# A nanobody against a pyridoxamine 5'-phosphate oxidase family protein

The target is a pyridoxamine 5'-phosphate oxidase family protein from Streptosporangiales. Its site spans a helix near the N-terminus and neighbouring strands and loops, mixing hydrophobic and charged side chains.

Target sequence: MTSELEPLDPGTCLALLQDVPVGRIAWAGQDGTVTVLPVNFAMDGDALVFMTAPGAKLDAVRGGRPLTFEADDLEPALRTAWSVLLTGPAEVVTDPAETERLGALPLAPWARPAGARFVRLTPHKITGRRIPLHPGGVTSERVDPPDDPG

Starting nanobody: QVQLVESGGGLVQAGGSLRLSCAASERLSDFRYMGWFRQAPGKEREFVAAIRIVDGGTDYADSVKGRFTISRDNNKNTISLQMNSLKPEDTAVYYCAAVSRYDRALGRPRLLHWGQGTQVTVSS

This is the structural model for those sequences.
């Protein structure tokens, strides 16, 4: 029995990103190594938004490099797993009206370090995959009494 | 508190159909996933069908694929399971399940909720 990955169209990929709060941002350094760091993110329409303090993430954005973002979710009990990869240009949000508008996104409570800025990533390339479960991967769960500490 | 209430179970002859419903006490958009499981006497609870709330994507156990259809009605806060071509081996208690969205303000992911179950009996 073999599993087959199901490719997902870009619209589905963008919809799936609304279901998870954390992903990873990645970029290539000058020495050819890749930096990967976690970010809390939210979607603003089709754009991906995160908040970051001064440091490596912000430096990469200001250096003009395209960024790669990845998020995934796994819920074996409901036989759902997917991953989404986005690549595109990122910009630091400087307009005060945009900064105020983005402040309403569900990025608090872990997004308030001093000097933090919003970064908006516009996806130019989007790919995603879903793993359907087959008969050999049946998930089972014992039914417990109502007071079972779960 | 999330409550899930199943209905539509009963006795049916083999080859017949039933439609199960699961009413949620909250909007469906408060969940990431919902689905159906079943448990026959002396067996472990097994997956039947699931729906991803954000886009409606579905998945089914191979034993029910082509015979059962999961669907949702966001206006009524319900999911349903249309069960056609029923067989005696489909006899079980059917449970609705739901996985909550992450509460970003509280940082509380992955609450799995269960209904109380509804009996489906398929006689030969």
């Amino acid at each position: 029995m073999t599993s087959e990955l199901e490719p997902l169209d870009p619209g589905t990929c963008l919809a799936l990103l609304q279901d998870v709060p954390v992903g990873r941002i990645a970029w290539a350094g000058q020495d050819g190594t890749v930096t990967v760091l976690p970010v809390n993110f939210a979607m603003d329409g089709d754009a991906l938004v995160f908040m970051t303090a001064p440091g490596a993430k912000l430096d990469a954005v200001r250096g003009g490099r395209p960024l790669t973002f990845e998020a995934d979710d796994l819920e074996p009990a409901l036989r759902t797993a997917w991953s989404v990869l986005l690549t595109g240009p990122a910009e630091v949000v400087t307009d005060p009206a945009e900064t105020e508008r983005l402040g309403a996104l569900p990025l608090a409570p872990w997004a308030r370090p001093a000097g933090a800025r919003f970064v908006r990533l516009t996806p130019h390339k989007i790919t995603g995959r879903r793993i359907p479960l087959h008969p050999g991967g049946v998930t089972s769960e014992r039914v417990d009494p109502p007071d079972d500490p779960g | 508190q999330v409550q899930l209430v199943e209905s539509g179970g009963g006795l049916v002859q083999a080859g017949g159909s039933l439609r199960l419903s699961c009413a949620a006490s909250e909007r469906l958009s408060d969940f990431r996933y919902m689905g159906w499981f079943r448990q026959a006497p002396g067996k472990e609870r097994e997956f039947v069908a699931a729906i991803r709330i954000v886009d409606g994507g579905t998945d089914y156990a191979d034993s029910v694929k082509g015979r059962f259809t999961i669907s949702r009605d966001n206006n009524k806060n319900t999911i349903s399971l249309q069960m056609n071509s029923l067989k005696p081996e489909d006899t079980a208690v059917y449970y609705c399940a739901a996985v909550s969205r992450y509460d970003r303000a509280l940082g509380r992911p992955r609450l799995l909720h269960w209904g109380q179950g509804t009996q489906v009996t398929v006689s030969s």

All structures and outcomes here are computed, and none rests on a binding measurement. Numbering runs sequentially along each chain, not by an antibody scheme. Every mutation is in the nanobody, and each mutant is built on and compared with the reference, the best design so far.

## The CDR loops across the site

The first mutant, Val54 to Gly with Arg104 to Ser, comes out behind in the prediction. In the reference, Val54 rests on target Ala15 and Leu16, while Arg104 hydrogen-bonds to the backbone of target Val20 and Phe41. Shorter residues may forfeit both contacts, but the mutant cannot be placed reliably.

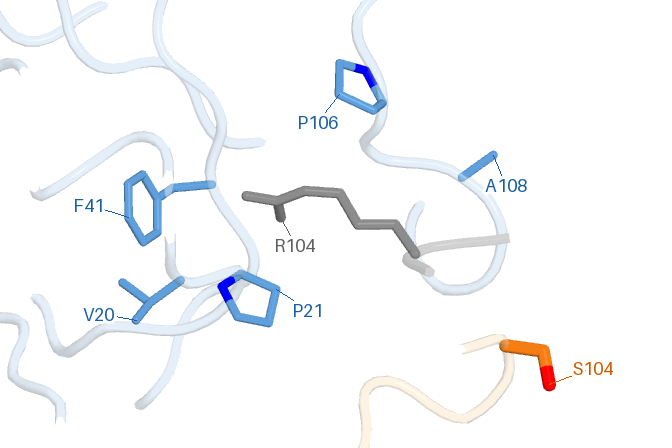
Arg104 (gray) to Ser (orange), laid onto the reference pose, with target Val20, Pro21, Phe41 and Pro106 in blue. These views use one predicted model apiece and draw its polar contacts as dashes; a bond that most other predictions lack is treated as absent in the text.

Combining Asp55 to Asn, Arg101 to Asn and Gly107 to Pro gives a predicted loss. Beforehand, Asp55 lies against target Thr12, Arg101 grazes target Gln18, and Gly107 has no lasting contact. These sparse contacts do not explain the result, and the new pose is uncertain.

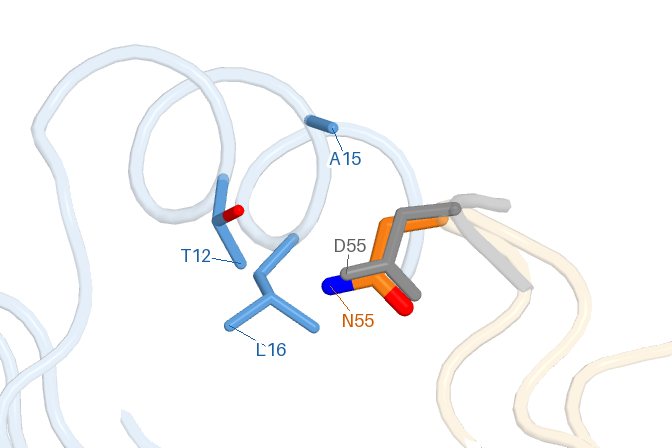
Asp55 to Asn, overlaid on the reference pose beside target Thr12, Ala15 and Leu16.

With Tyr33 to Asn, Asp55 to Phe and Leu112 to Arg, the nanobody falls behind in the prediction. Tyr33 hydrogen-bonds to target Asp73 and Trp82 and lies against Glu75, Leu78 and Thr80. Asparagine probably cannot cover that surface, though no dependable complex emerges to check.

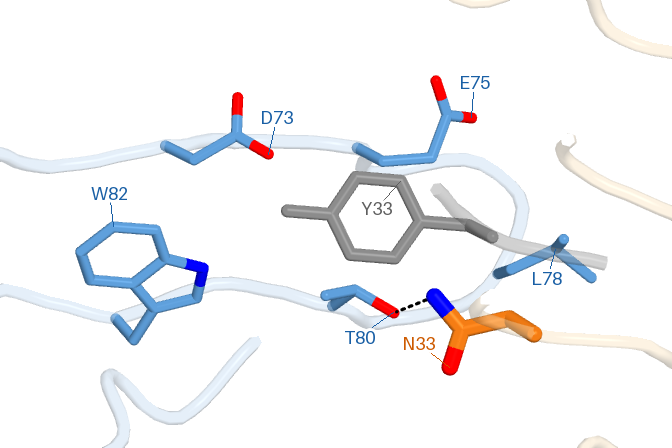
Tyr33 to Asn among target Asp73, Glu75, Leu78, Thr80 and Trp82.

Arg32 to Tyr with Arg104 to Lys comes out about level in the prediction and is not kept. Tyr32 replaces a salt bridge to target Asp73 with hydrogen bonds to that residue and target Trp82. Lys104 still reaches the target backbone, while binder Asp59 and Tyr60 release target Arg79, so the changes may offset one another.

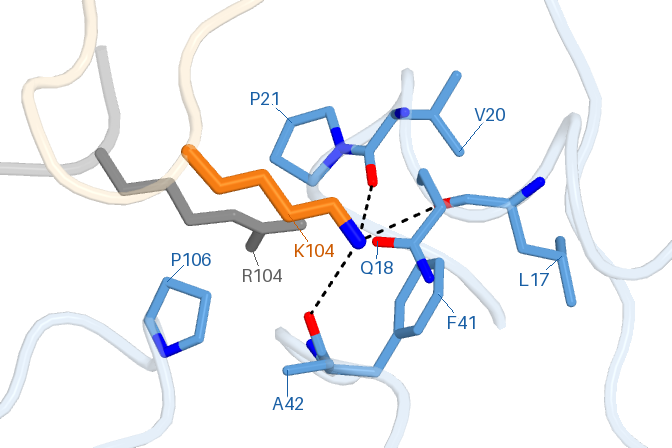
Arg104 to Lys beside target Leu17, Val20, Phe41 and Pro106.

A predicted loss follows Tyr33 to His with Asp55 to Thr. Histidine's smaller, more polar ring may cover target Leu78 less well than tyrosine does, but the mutant's placement is unresolved.

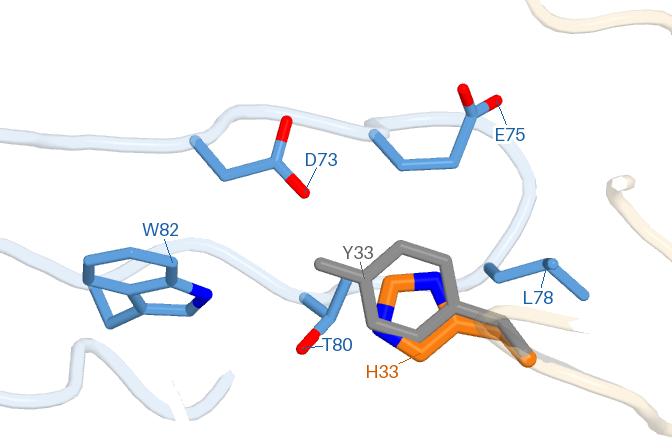
Tyr33 to His, superimposed on the reference pose near target Asp73, Leu78 and Trp82.

Arg104 to Tyr, Arg110 to Lys and Leu112 to Lys together come out behind in the prediction. Binder Arg110 normally pairs with target Asp73 and hydrogen-bonds to the backbone of target Leu74. Both this polar attachment and that of Arg104 are altered, and without a trustworthy pose their effects cannot be traced.

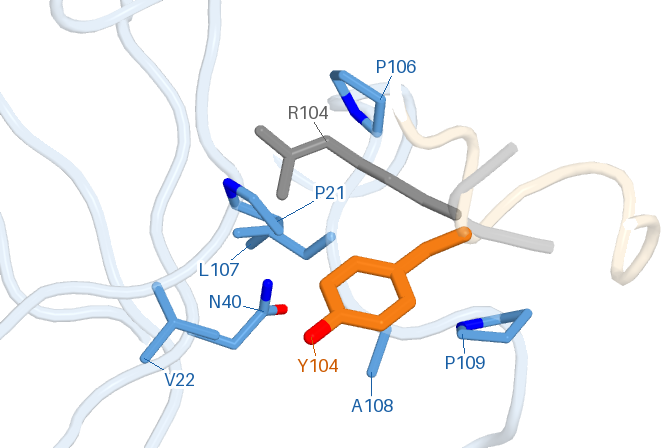
Arg104 to Tyr near target Pro21, Asn40, Pro106 and Ala108.

Pairing Tyr33 to Lys with Arg110 to Phe brings a predicted loss. No clear binding mode is found, but the mutations remove the ring over target Leu78 and a salt-bridge partner of target Asp73.

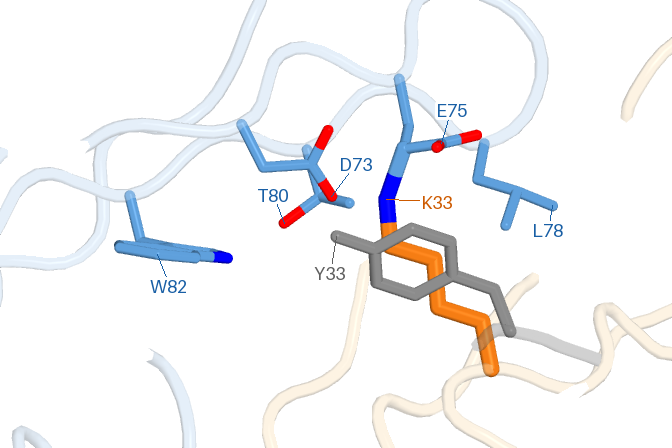
Tyr33 to Lys with target Asp73, Glu75, Leu78 and Trp82.

## The target's helix and its flanks

Arg32 to Ile with Arg52 to Met comes out far ahead in the prediction and becomes the reference. Ile32 gives up the salt bridge to target Asp73 but adds packing against Leu16 of the helix. Arg52 sat close to the likewise positive target Arg130, whereas neutral Met52 touches both it and Leu16. The pose shifts, and binder Arg101 engages target Ala15 and Asp19. Hydrophobic cover and relief of repulsion are plausible causes, though neither mutation is tested alone.

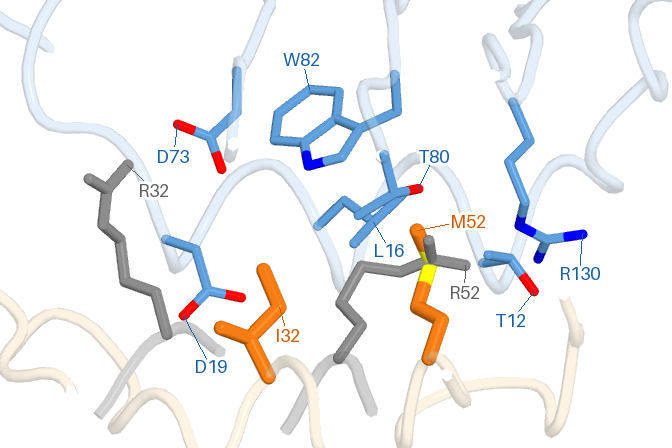
Arg52 to Met and Arg32 to Ile, with target Leu16, Asp19, Asp73 and Arg130.

For Arg104 to Tyr with Leu112 to Glu, the predicted loss is large. Tyr104 trades backbone hydrogen bonds for packing against target Pro21, Ala108 and Trp110, and Glu112 puts a negative charge near target Glu75, probably a repulsion. The nanobody moves, its Ile32 leaving target Leu16 and its Tyr33 losing hydrogen bonds.

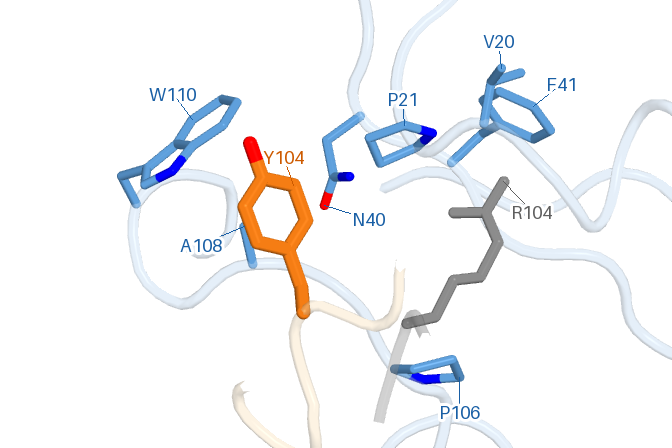
Arg104 to Tyr beside target Pro21, Pro106, Ala108 and Trp110.

The mutant carrying Ile32 to Leu, Asp55 to Asn and Arg101 to Glu falls far behind in the prediction. In the current reference, Asp55 forms a salt bridge with target Arg130, and Arg101 forms one with target Asp19. Neutralizing one charge and reversing the other likely hurts, although the resulting arrangement is unclear.

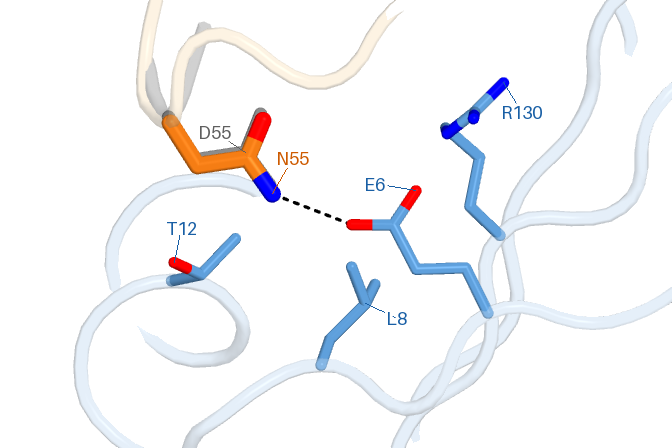
Asp55 to Asn near target Glu6, Leu8, Thr12 and Arg130.

Arg104 to Pro with Leu111 to Val leaves the prediction essentially unchanged, and the reference stays. Pro104 only brushes target Pro106, giving up hydrogen bonds to the backbone of target Leu17, Val20 and Phe41, while position 111 makes no steady contact either way. Those bonds therefore seem dispensable here, which the contacts alone would not suggest.

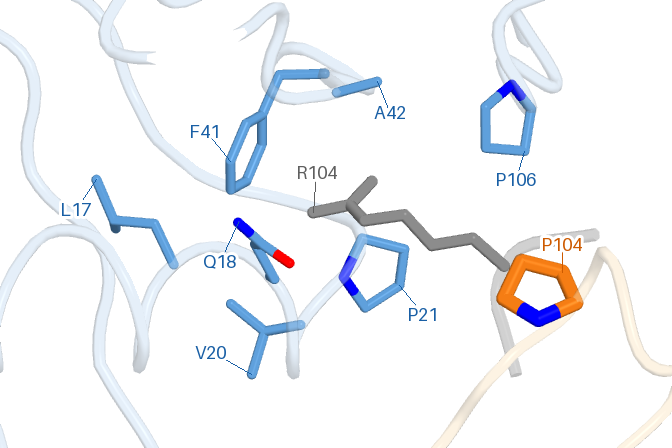
Arg104 to Pro with target Leu17, Val20, Phe41 and Pro106.

Tyr33 to Met, Asp55 to Ile and Ala105 to Leu produce a large predicted loss. The model finds no settled pose. Hydrophobic replacements cannot reproduce the hydrogen bonds of Tyr33 or the pairing of Asp55 with target Arg130, which may contribute.

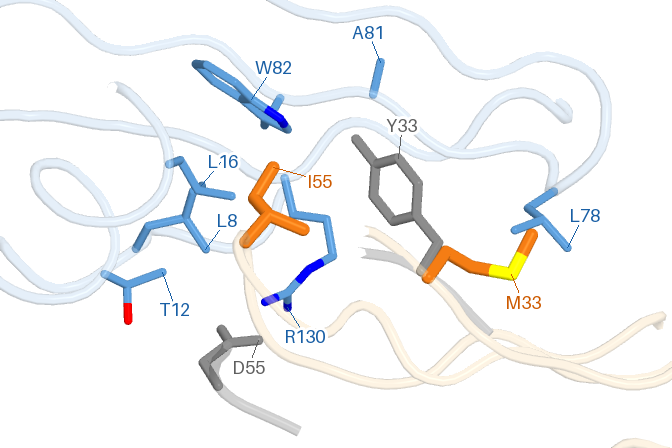
Asp55 to Ile and Tyr33 to Met, laid onto the reference pose by target Thr12, Leu78, Trp82 and Arg130.

Val54 to Ile, Ala105 to Lys and Arg110 to Gly produce a large predicted gain, and all three pass into the reference. Val54 touched only target Leu16, while the larger Ile54 spans Thr12, Ala15 and Leu16 along the helix. Lys105 and Gly110 make no lasting contact, so the salt bridges from Arg110 to target Asp73 and Glu75 disappear, as do the hydrogen bonds of binder Tyr33. Better helix packing may outweigh these exposed polar bonds, but the CDR3 mutations could also contribute.

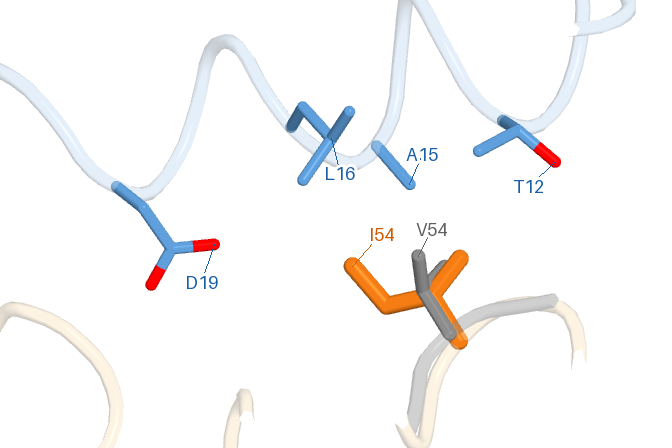
Val54 to Ile against target Thr12, Ala15, Leu16 and Asp19.

## The surface around target Leu78

Tyr33 to Asp, Gly35 to Ser and Asp59 to Leu leave the nanobody far behind in the prediction. In the reference, Gly35 and Asp59 merely skim target Leu78 and Arg79, respectively. Aspartate at 33 would remove ring packing and put an acid near target Glu75, although the geometry is too uncertain to confirm this.

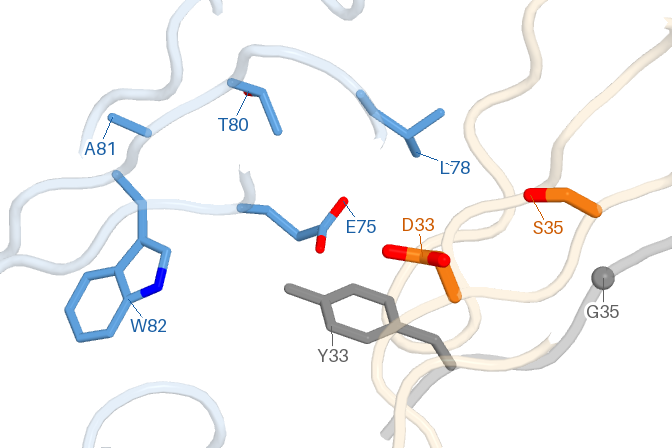
Tyr33 to Asp and Gly35 to Ser near target Glu75, Leu78 and Thr80.

A mutant with Ile54 to Val, Val99 to Lys and Arg104 to Lys shows a predicted loss. Val54 retreats to target Leu16 alone. Lys99 gains salt bridges to target Asp73 and Glu75 but leaves Leu78, and Lys104 keeps its bonds to target Val20 and Phe41 but not Leu17. New charge pairs apparently do not repay the lost packing.

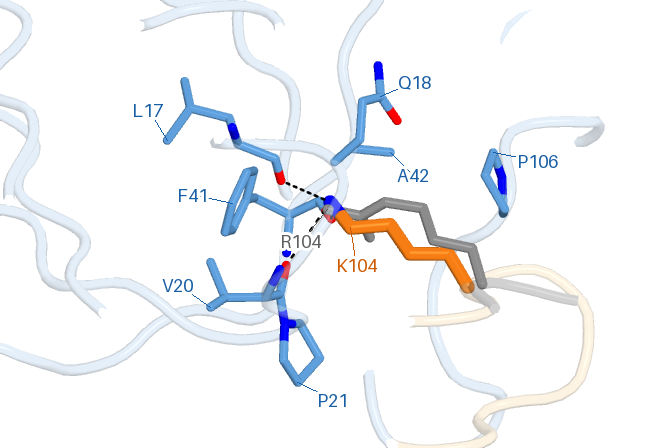
Arg104 to Lys among target Gln18, Val20, Phe41 and Pro106.

Combining Tyr33 to Glu, Asp55 to Phe and Gly57 to Thr incurs a large predicted loss. No reliable pose results. Glu33 may repel target Glu75, and Phe55 cannot keep the salt bridge to target Arg130.

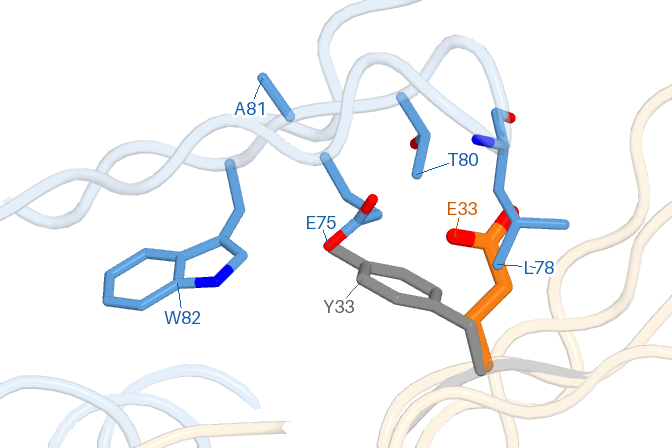
Tyr33 to Glu, overlaid on the reference pose with target Glu75, Leu78 and Thr80.

With Tyr33 to Trp, Tyr102 to Arg and Arg104 to Leu, the design comes out far behind in the prediction. The ring of Tyr102, which lay against target Asp19 and Pro21, is gone, and tryptophan may be too bulky beside target Leu78. Both explanations are tentative because the complex is poorly defined.

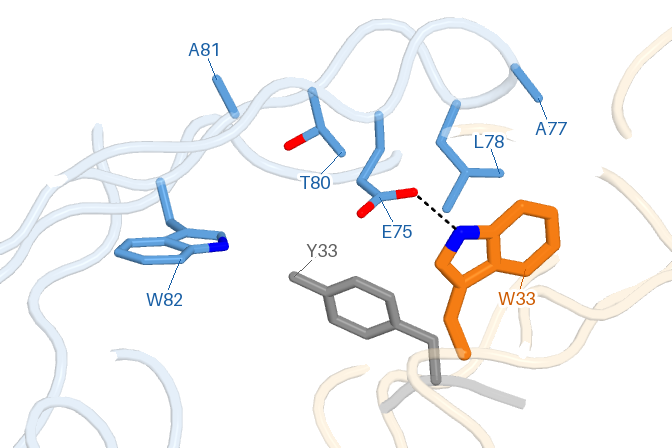
Tyr33 to Trp beside target Glu75, Leu78, Thr80 and Trp82.

Tyr33 to Met, Asp59 to Asn and Leu112 to Val give a large predicted loss. Met33 still meets target Glu75, Leu78 and Thr80, Asn59 hydrogen-bonds to the backbone of target Arg79, and Val112 rests on target Ala77. The pose shifts, but these contacts do not explain the loss.

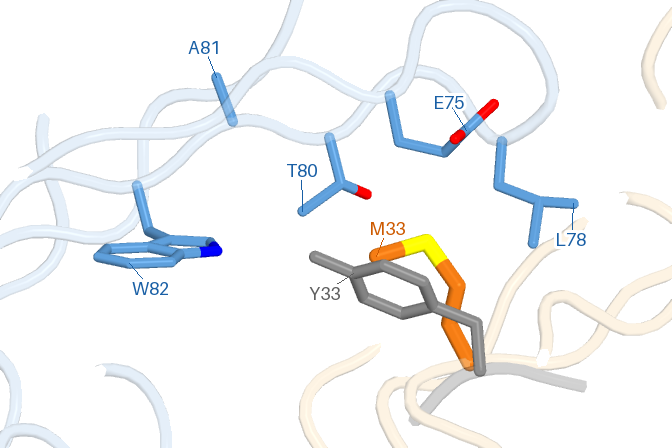
Tyr33 to Met among target Glu75, Leu78, Thr80 and Trp82.

## The assembled interface

The best design, far ahead of the start in the prediction and with a confidently modelled interface, carries Arg32 to Ile, Arg52 to Met, Val54 to Ile, Ala105 to Lys and Arg110 to Gly.

Final nanobody: QVQLVESGGGLVQAGGSLRLSCAASERLSDFIYMGWFRQAPGKEREFVAAIMIIDGGTDYADSVKGRFTISRDNNKNTISLQMNSLKPEDTAVYYCAAVSRYDRKLGRPGLLHWGQGTQVTVSS

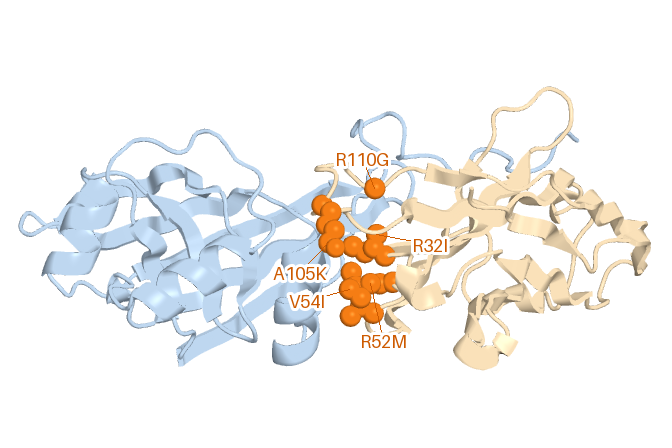
The final complex, with the target pale blue, the nanobody pale orange and the side chains that differ from the start as orange spheres.

The predictions favor hydrophobic cover of two target leucines. On the helix, binder Ile32, Met52 and Ile54 gather around Leu16. Target Leu78 is enclosed by binder Tyr33, Phe37, Phe47, Ala50 and Val99. Tyrosine appears preferred at 33, since every mutant replacing it falls behind, though always alongside other mutations.

Around these patches, the predictions favor an acid at binder position 55 facing target Arg130, and arginine at 101 and tyrosine at 102 facing target Asp19, again on evidence from combined mutations. Position 104 can accept lysine or proline, while mutants with serine, tyrosine or leucine there lose ground. The salt bridges of binder Arg110 are not required. The changes to avoid are those that place like charges near target Arg130, Asp19 or Glu75, or that trade packing on either leucine for extra salt bridges.